User: The target is the glycolipid-binding domain-containing protein from Paenibacillus; the sequence may be only one domain of it.
Target sequence: MEQTVIWKRLDDTGMEYCTHILGERTEIHGKVIRSLPEEASFVDYRVVCNQDGNTEQVIIQYIQQNKVQTMRLQKDANHRWLRDGIHLPELDGLVDIDIGATPSTNLLPIRRLRLNIGESQQMTAAWVRFPEFDVLPLQQIYTRMGEFEYEYRSLSGYKARLRTDAEGIIRDYEGEWAEVINSGH
Starting binder, the first template: MKASELKKEFIKLVKKVVKIINKPKGEEFDKEFLEKILESFDGFLELPDDLDLDDENIVIINGVRSYKRKR

Predicted structure:
């Protein structure tokens, strides 16, 4: 099944066009345009998962003022992550990518964890940060609040309410997206 | 909200971003880069202009080509 979503930031500073391919394997292809005062950028990303919903490949192109950067992440069957061929041992064992420029990758733990309503589960994601354009482990807690409603929390204390469709595709990300709050960091 | 309105907002946003990203480059470079970004969004830009969008219409494509419906 293929489904495309358009996300728009409530403050009119960004839009994303995102295609989800949901079958035996999950693929997410997103294109993000943003005009924040200090960070105008374009992000093109692709995520490919295995049959268990675990991230296997991620390709990200990040274009900002006169700078083009590309990141290629690969994860093997032993859950070791390589960035551009270089092993990142701090990510060993992690199974989900979290791309900070988009709400799309929250779908990955939502589909994988299969939470019952009222259930919470802790996990750690391989978190791609913007504008730094690096990848770090980030501890997270997902709580299913209702049939289509989740709460996301991160170790940084950040919290957001998420609404999804039946497939776990993000339909609403609380507020003006956490990026506004995190950019104050 | 009609798709034509969202497309106008999107194009305005892209032009703003291209000017910032390519500063202080010439007009010819800005045009070429703008066209490449717009081509990346052809699926969105090809939506019928009179397609009615709402909060659920931000989720638009479901399969074959551009499709249409929510509920």
């Amino acid at each position: 099944m293929e489904q495309t979503v358009i996300w728009k930031r409530l403050d009119d500073t960004g839009m994303e066009y995102c295609t989800h391919i949901l079958g035996e394997r999950t693929e997410i292809h997103g294109k993000v345009i943003r005009s924040l005062p200090e960070e105008a950028s374009f992000v093109d990303y692709r995520v490919v998962c295995n049959q268990d919903g675990n991230t296997e490949q991620v390709i990200i192109q990040y274009i900002q003022q006169n700078k083009v950067q590309t990141m290629r992440l690969q994860k093997d069957a032993n859950h070791r992550w390589l960035r551009d061929g270089i092993h990142l041992p701090e990510l060993d064992g992690l199974v989900d990518i979290d791309i900070g420029a988009t709400p799309s990758t929250n779908l990955l733990p939502i589909r994988r964890l299969r939470l019952n309503i009222g259930e919470s589960q802790q996990m750690t994601a391989a978190w791609v940060r913007f504008p730094e354009f690096d990848v770090l482990p980030l501890q997270q807690i997902y709580t299913r609040m209702g049939e289509f409603e989740y709460e996301y929390r991160s170790l940084s204390g950040y919290k957001a309410r998420l609404r999804t469709d039946a497939e776990g595709i993000i339909r609403d990300y609380e507020g003006e997206w956490a990026e506004v709050i995190n950019s104050g960091h | 909200m009609k798709a034509s309105e969202l497309k106008k907002e999107f194009i305005k946003l892209v032009k703003k971003v291209v000017k910032i990203i390519n500063k202080p480059k010439g007009e010819e470079f800005d045009k070429e880069f703008l066209e490449k970004i717009l081509e990346s969004f052809d699926g969105f830009l090809e939506l019928p202009d009179d397609l009615d969008l709402d909060d659920e219409n931000i989720v638009i494509i479901n399969g074959v080509r551009s499709y249409k419906r929510k509920r």
Every structure and every binding outcome discussed here is computed; plausible as they may be, none has been measured. Imagine a mutant that differs from the template only by Leu13 to Phe. How would its predicted affinity for the target compare?

Advisor: Leu13 sits on the binder's first helix, where it packs against the target's Thr13, Gly14, Met15, Ile33 and Ser35. The predicted affinity is lower than the template's, so the mutation is dropped. The model doesn't settle on a trustworthy placement for Phe13, so there are no new contacts to read. A likely reason is size: the bulkier aromatic ring may not fit where leucine did.

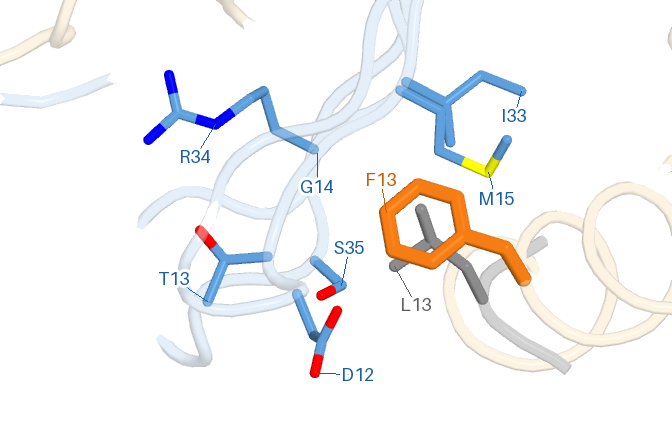
Leu13 to Phe on the binder, with the target's Asp12, Thr13, Gly14, Met15, Ile33, Arg34 and Ser35; the old side chain is gray, the new one orange and the target's residues blue. The close-ups each come from a single predicted structure, whose polar contacts are dashed; some don't hold up in repeat predictions, and the text doesn't count them.

User: Is the Lys23 to Thr mutant worth synthesizing if my goal is a design predicted to bind more tightly?

Advisor: Lys23 lies further along the first helix and only grazes the target's Gln65 and Asn66. Probably not: predicted binding looks unchanged, and the template stays. Thr23 gains a hydrogen bond from its own backbone to Gln65, and the binder shifts a little. Ile21 picks up the target's Ile63 while Val17 loses Ala40. Perhaps the flat result reflects how little the lysine side chain was doing.

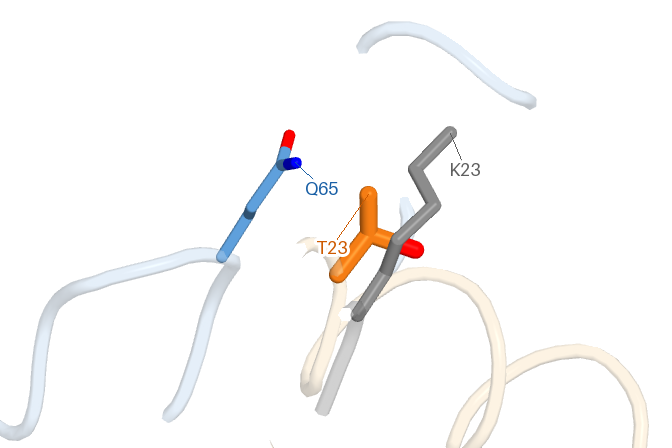
Lys23 to Thr on the binder, with the target's Gln65.

User: I only have budget for mutants that improve predicted binding. Does Glu56 to Ala qualify?

Advisor: Glu56 is in the loop after the second helix, and its backbone makes a hydrogen bond to the target's Arg171. The mutation doesn't qualify; binding is predicted to be flat, so the template is unchanged. Ala56 has no lasting contact with the target, and the pose shifts enough for Val17 to lose Ala40 again. The backbone bond to Arg171 therefore seems to be worth little in the prediction.

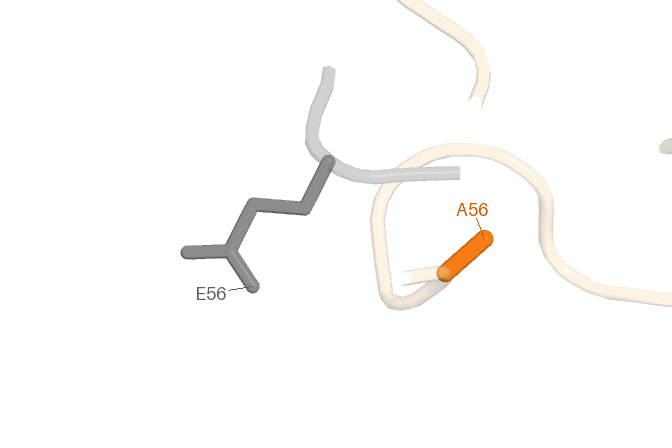
Glu56 to Ala, with the old binder laid onto the new pose; no target residue is close enough to be drawn.

User: Next, Gly43 to Ala. If that is the only difference from the template, how does predicted affinity compare?

Advisor: Gly43 is on the second helix and just brushes the target's Tyr17. The mutant is expected to have comparable affinity, so the mutation isn't kept. Ala43 does pack against Tyr17, and after a shift in pose Ile61 reaches the target's Ile170, Arg171 and Asp172, while Ile21 lets go of Gln65. A single added methyl group is a small change, which may be why the gain in contact brings no predicted gain in binding.

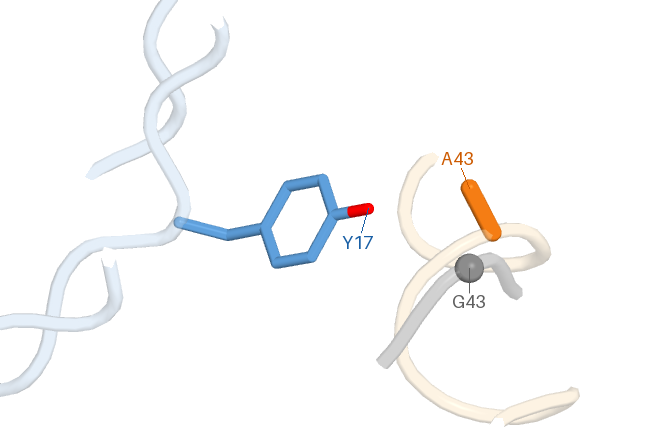
Gly43 to Ala on the binder, with the target's Tyr17.

User: What about Phe41 to Thr? Is that mutant worth making if I want stronger predicted binding?

Advisor: Phe41, also on the second helix, packs against the target's Tyr17, Lys31 and Phe42. No, it is predicted to bind worse, and the template stands. Thr41 has no reliable modelled position. The likely loss is the broad aromatic face: threonine is smaller and more polar, so it can offer much less to Tyr17 and Phe42.

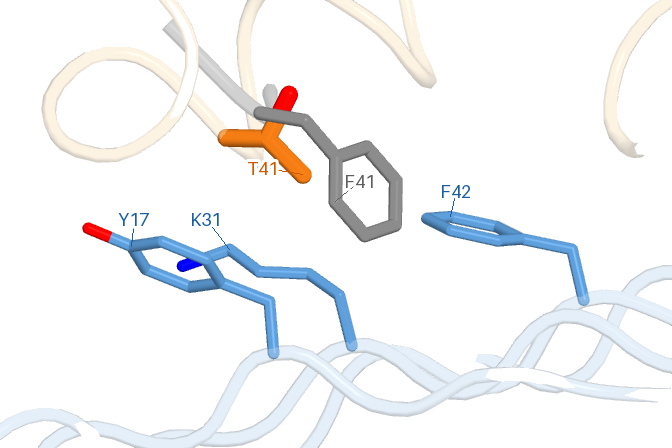
Phe41 to Thr on the binder, with the target's Tyr17, Lys31 and Phe42.

User: Back to position 13, this time Leu13 to Tyr. Does it qualify as a predicted improvement?

Advisor: The leucine being replaced is the one touching the target's Thr13, Gly14, Met15, Ile33 and Ser35. It doesn't qualify; binding is predicted to go down, and leucine stays. As with phenylalanine, the model can't place the new side chain with confidence. Both replacements are large aromatics, so bulk remains the simplest explanation.

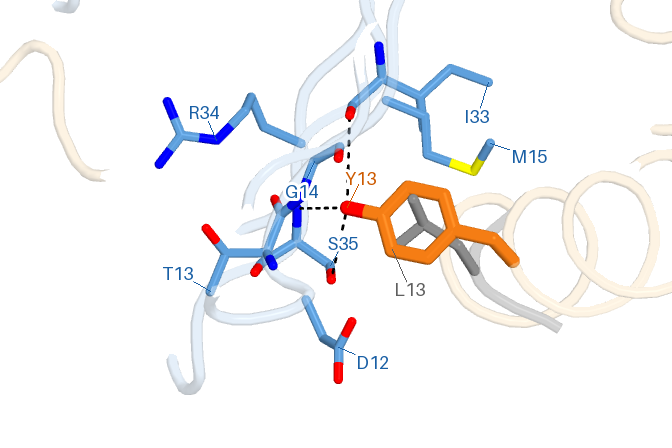
Leu13 to Tyr on the binder, with the target's Asp12, Thr13, Gly14, Met15, Ile33, Arg34 and Ser35.

User: Suppose the only change to the template is Phe44 to Asp. How would predicted affinity compare?

Advisor: Phe44 is near the end of the second helix, packed against the target's Ile6, Met15 and Tyr17. Affinity is predicted to be much lower, one of the large effects, so the mutation is rejected. No dependable position emerges for Asp44. The inference is straightforward: a negative charge is a poor partner for a mostly hydrophobic patch, and the aromatic surface is gone.

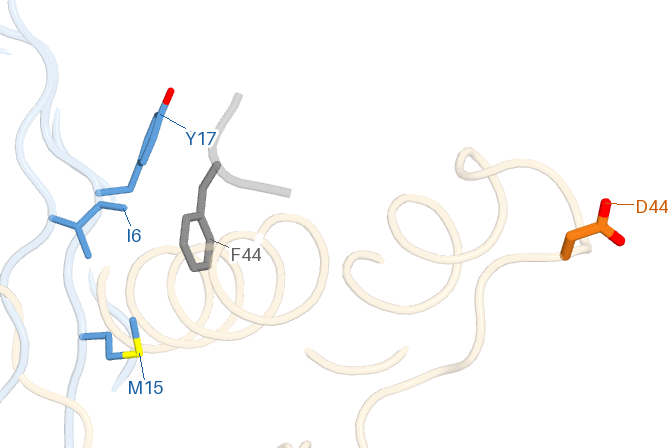
Phe44 to Asp, with the mutant laid onto the earlier design's pose, and the target's Ile6, Met15 and Tyr17.

User: Now a double mutant, Leu13 to Asp together with Ile61 to Lys. Is it worth synthesizing, if the aim is a better predicted binder?

Advisor: Leu13 has the contacts already described, from the target's Thr13 to Ser35. Ile61, in the loop, has no lasting contact with the target in the template. No; the pair is predicted to bind far worse, and neither mutation is kept. Neither new side chain is placed confidently. Putting a charge where Leu13 met Met15 and Ile33 may well be costly, but the two mutations were made together, so the loss can't be assigned to one of them.

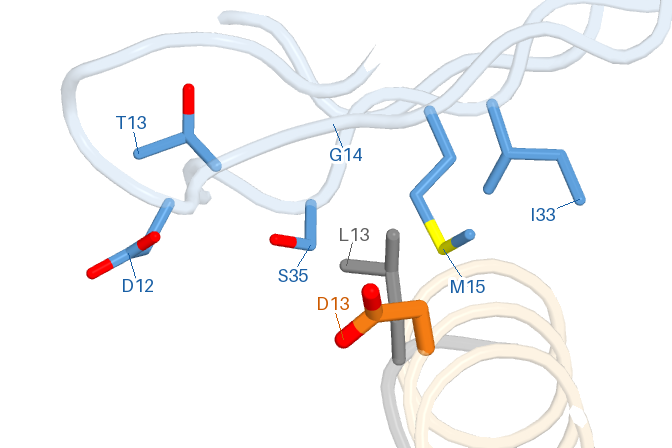
Leu13 to Asp on the binder, with the target's Asp12, Thr13, Gly14, Met15, Ile33 and Ser35.

User: Does Leu6 to Lys qualify for a budget reserved for predicted improvements?

Advisor: Leu6 is near the start of the first helix and packs against the target's Ile6 and Met15. It doesn't qualify; binding is predicted to fall sharply, and the template keeps its leucine. Lys6 has no trustworthy pose. Its positive charge is probably ill suited to two hydrophobic neighbors, and the target's own Lys8 is close by.

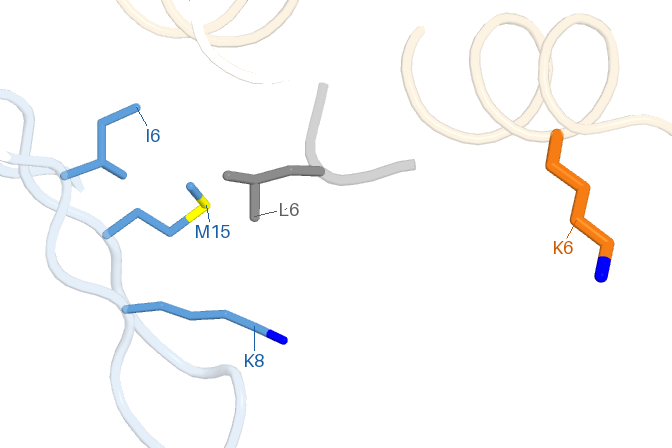
Leu6 to Lys, with the mutant laid onto the earlier design's pose, and the target's Ile6, Lys8 and Met15.

User: Consider Lys36 to Tyr as the sole change. Where does its predicted affinity land relative to the template?

Advisor: Lys36 is on the second helix and has no lasting contact with the target. The mutant is predicted to have higher affinity, so Tyr36 is carried forward into a new template. Tyr36 packs against the target's Phe42 and forms a hydrogen bond with Gln61; elsewhere, Ile61 of the binder now touches Ile170 and Arg171. Tyrosine plausibly suits this spot because it pairs an aromatic ring with a polar group, and the site offers a partner for each.

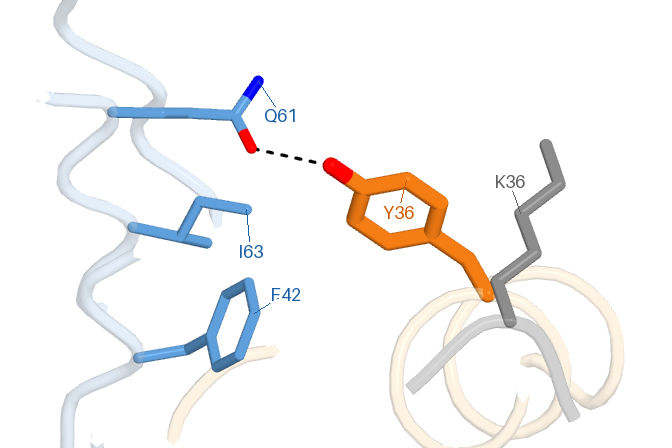
Lys36 to Tyr on the binder, with the target's Phe42, Gln61 and Ile63.

User: With Tyr36 in place, is Phe33 to Leu worth making in pursuit of stronger predicted binding?

Advisor: Phe33 is on the second helix, packing against the target's Ile63. Yes, likely worth it: binding is predicted to improve, and Leu33 joins Tyr36 in the template. Leu33 still packs against Ile63, so its own contact doesn't explain the gain. The pose shifts, though. Leu13 touches Ser35, Val17 reaches Arg34 and Ser41, and Phe41 loses Ile33. A smaller side chain may let the helices settle better, but that is a tentative reading.

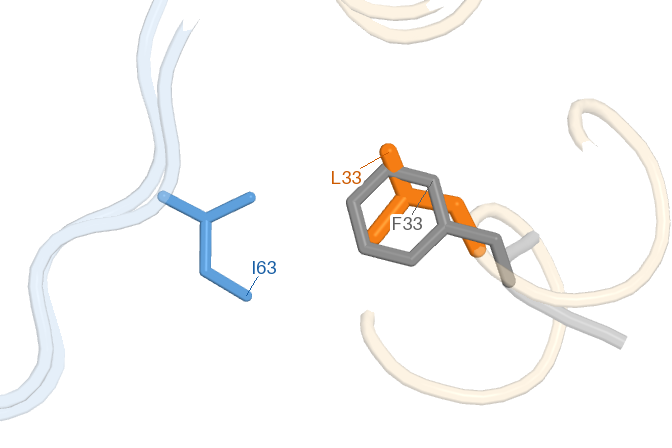
Phe33 to Leu on the binder, with the target's Ile63.

User: Does Ser66 to Gly qualify as a predicted improvement on this template?

Advisor: Ser66 is in the binder's C-terminal loop and only skims the target's Tyr158. It doesn't qualify; predicted binding is flat, and the serine stays. Gly66 makes no lasting contact, and Ile21 loses Gln65 in the new model. Little was being contributed at position 66, so little seems to be lost.

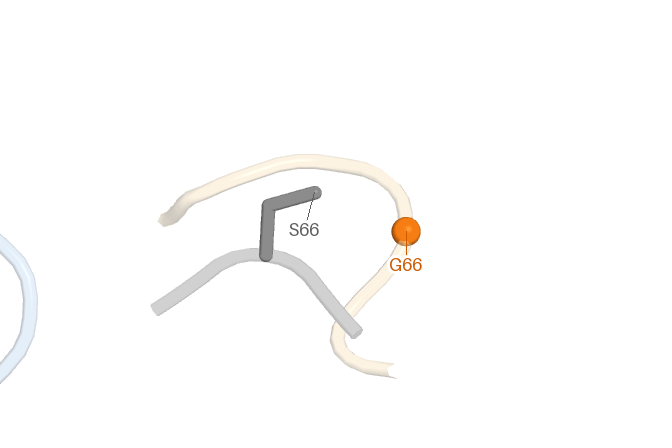
Ser66 to Gly, with the old binder laid onto the new pose; no target residue is close enough to be drawn.

User: Another pair: Phe41 to Tyr with Arg71 to Pro. How would this double mutant's predicted affinity compare?

Advisor: Phe41 packs against the target's Tyr17, Lys31 and Phe42, while Arg71, the binder's last residue, lightly touches Trp127 and Ser156. Affinity is predicted to be lower, so both mutations are dropped. Yet Tyr41 keeps all three of those neighbors, and its side chain adds hydrogen bonds to the backbone of Lys31 and Val32. Pro71 loses its light contacts, and the pose shifts. The contacts don't explain the drop, and the pair doesn't show which mutation is responsible.

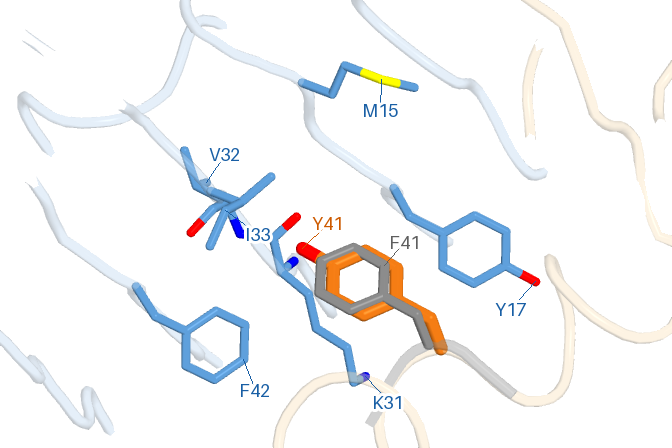
Phe41 to Tyr on the binder, with the target's Met15, Tyr17, Lys31, Val32, Ile33 and Phe42.

User: Is Arg71 to Gln, on its own, worth synthesizing?

Advisor: Arg71 is the same chain-end residue, with its faint touches on Trp127 and Ser156. Probably not; binding is predicted to be about the same, and the template doesn't change. Gln71 packs against Trp127 and makes a backbone hydrogen bond to Ser154. Elsewhere, Leu6 gains Lys8 and Phe41 gains Ile33. Contacts at the very end of a chain may count for little if that end is flexible.

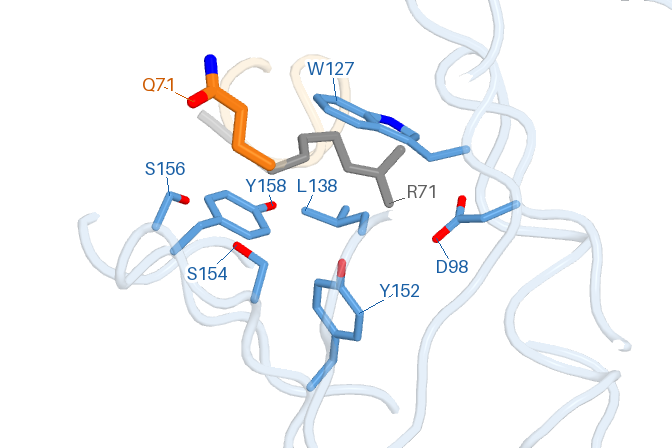
Arg71 to Gln on the binder, with the target's Asp98, Trp127, Leu138, Tyr152, Ser154, Ser156 and Tyr158.

User: Ser40 to Arg and Phe44 to Leu, made together: does this double mutant qualify?

Advisor: Both are on the second helix. Ser40 packs against the target's Lys31, and Phe44 against Ile6 and Tyr17. It qualifies; binding is predicted to go up, and both mutations enter the template. Arg40 packs against Lys31 and Phe42 and forms a salt bridge with Asp44 of the target, a sensible match of opposite charges. Leu44 keeps Ile6 and Tyr17. Phe41 also gains Val32 and Ile33 as the pose shifts. How much each mutation contributes remains unknown.

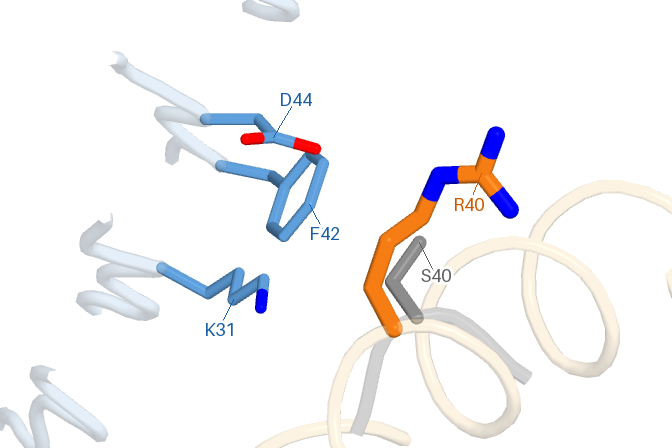
Ser40 to Arg on the binder, with the target's Lys31, Phe42 and Asp44.

User: Take that template and change Ile21 to Thr and Ile37 to Ser. How would predicted affinity compare?

Advisor: Ile21, on the first helix, packs against the target's Ser41, Ile63 and Gln64; Ile37, on the second, against Ile33 and Phe42. Affinity is predicted to be far lower, and both isoleucines stay. Thr21 touches only Ala40, and Ser37 only Phe42. The pose shifts, and Leu33 loses Ile63. Arg40 does gain a hydrogen bond to Gln61, but that evidently doesn't compensate. Swapping two greasy side chains for smaller, more polar ones likely weakens the hydrophobic contact, though the pair can't say which loss matters more.

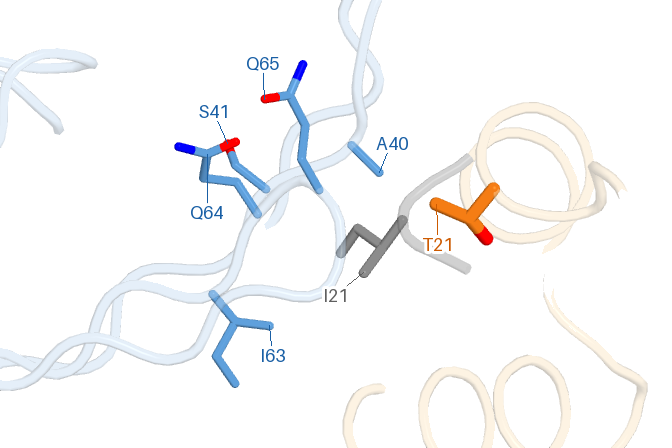
Ile21 to Thr on the binder, with the target's Ala40, Ser41, Ile63, Gln64 and Gln65.

User: Which design stands as the best overall?

Advisor: It is the template carrying Leu33, Tyr36, Arg40 and Leu44, predicted to bind far better than the starting binder.
Best design: MKASELKKEFIKLVKKVVKIINKPKGEEFDKELLEYILERFDGLLELPDDLDLDDENIVIINGVRSYKRKR

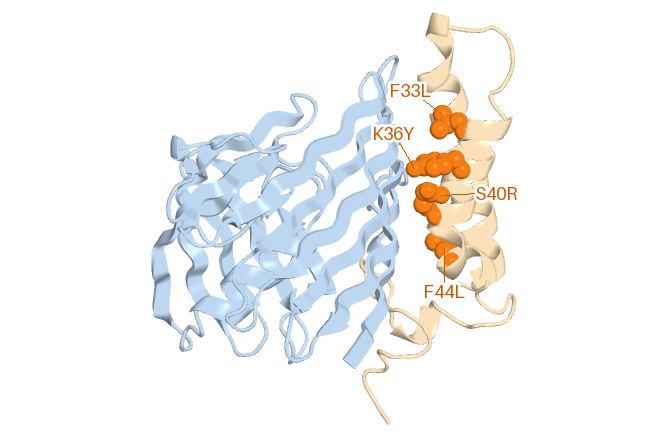
The whole complex, with the target in pale blue, the binder in pale orange and the side chains that differ from the start as orange spheres.

User: So what does this target want from a binder?

Advisor: The predictions favor two helices that lay a hydrophobic face on the target's strands. On the first, position 6 favors leucine over lysine beside Ile6 and Met15. Position 13 favors leucine over phenylalanine or tyrosine; aspartate also looks poor there, though it was only tried alongside another mutation. On the second, position 41 favors phenylalanine over threonine, while the case against tyrosine is clouded by its partner at position 71.

Position 44 needs a hydrophobic side chain: aspartate is strongly disfavored, and leucine holds the same neighbors as phenylalanine within a pair predicted to be an improvement. Leucine is also preferred over phenylalanine at position 33, against Ile63. Isoleucines at 21 and 37 are best kept, since losing both together is predicted to be very costly.

Polar groups seem to pay where they have a partner. Tyr36 meets Phe42 and Gln61, and Arg40 meets Asp44, although Arg40's own share of the predicted gain is unproven. The single mutations tried at positions 23, 43, 56, 66 and 71 change little. What to avoid, then, is charge in the hydrophobic patch, extra bulk at position 13, and assuming that new contacts at the edge will raise predicted affinity.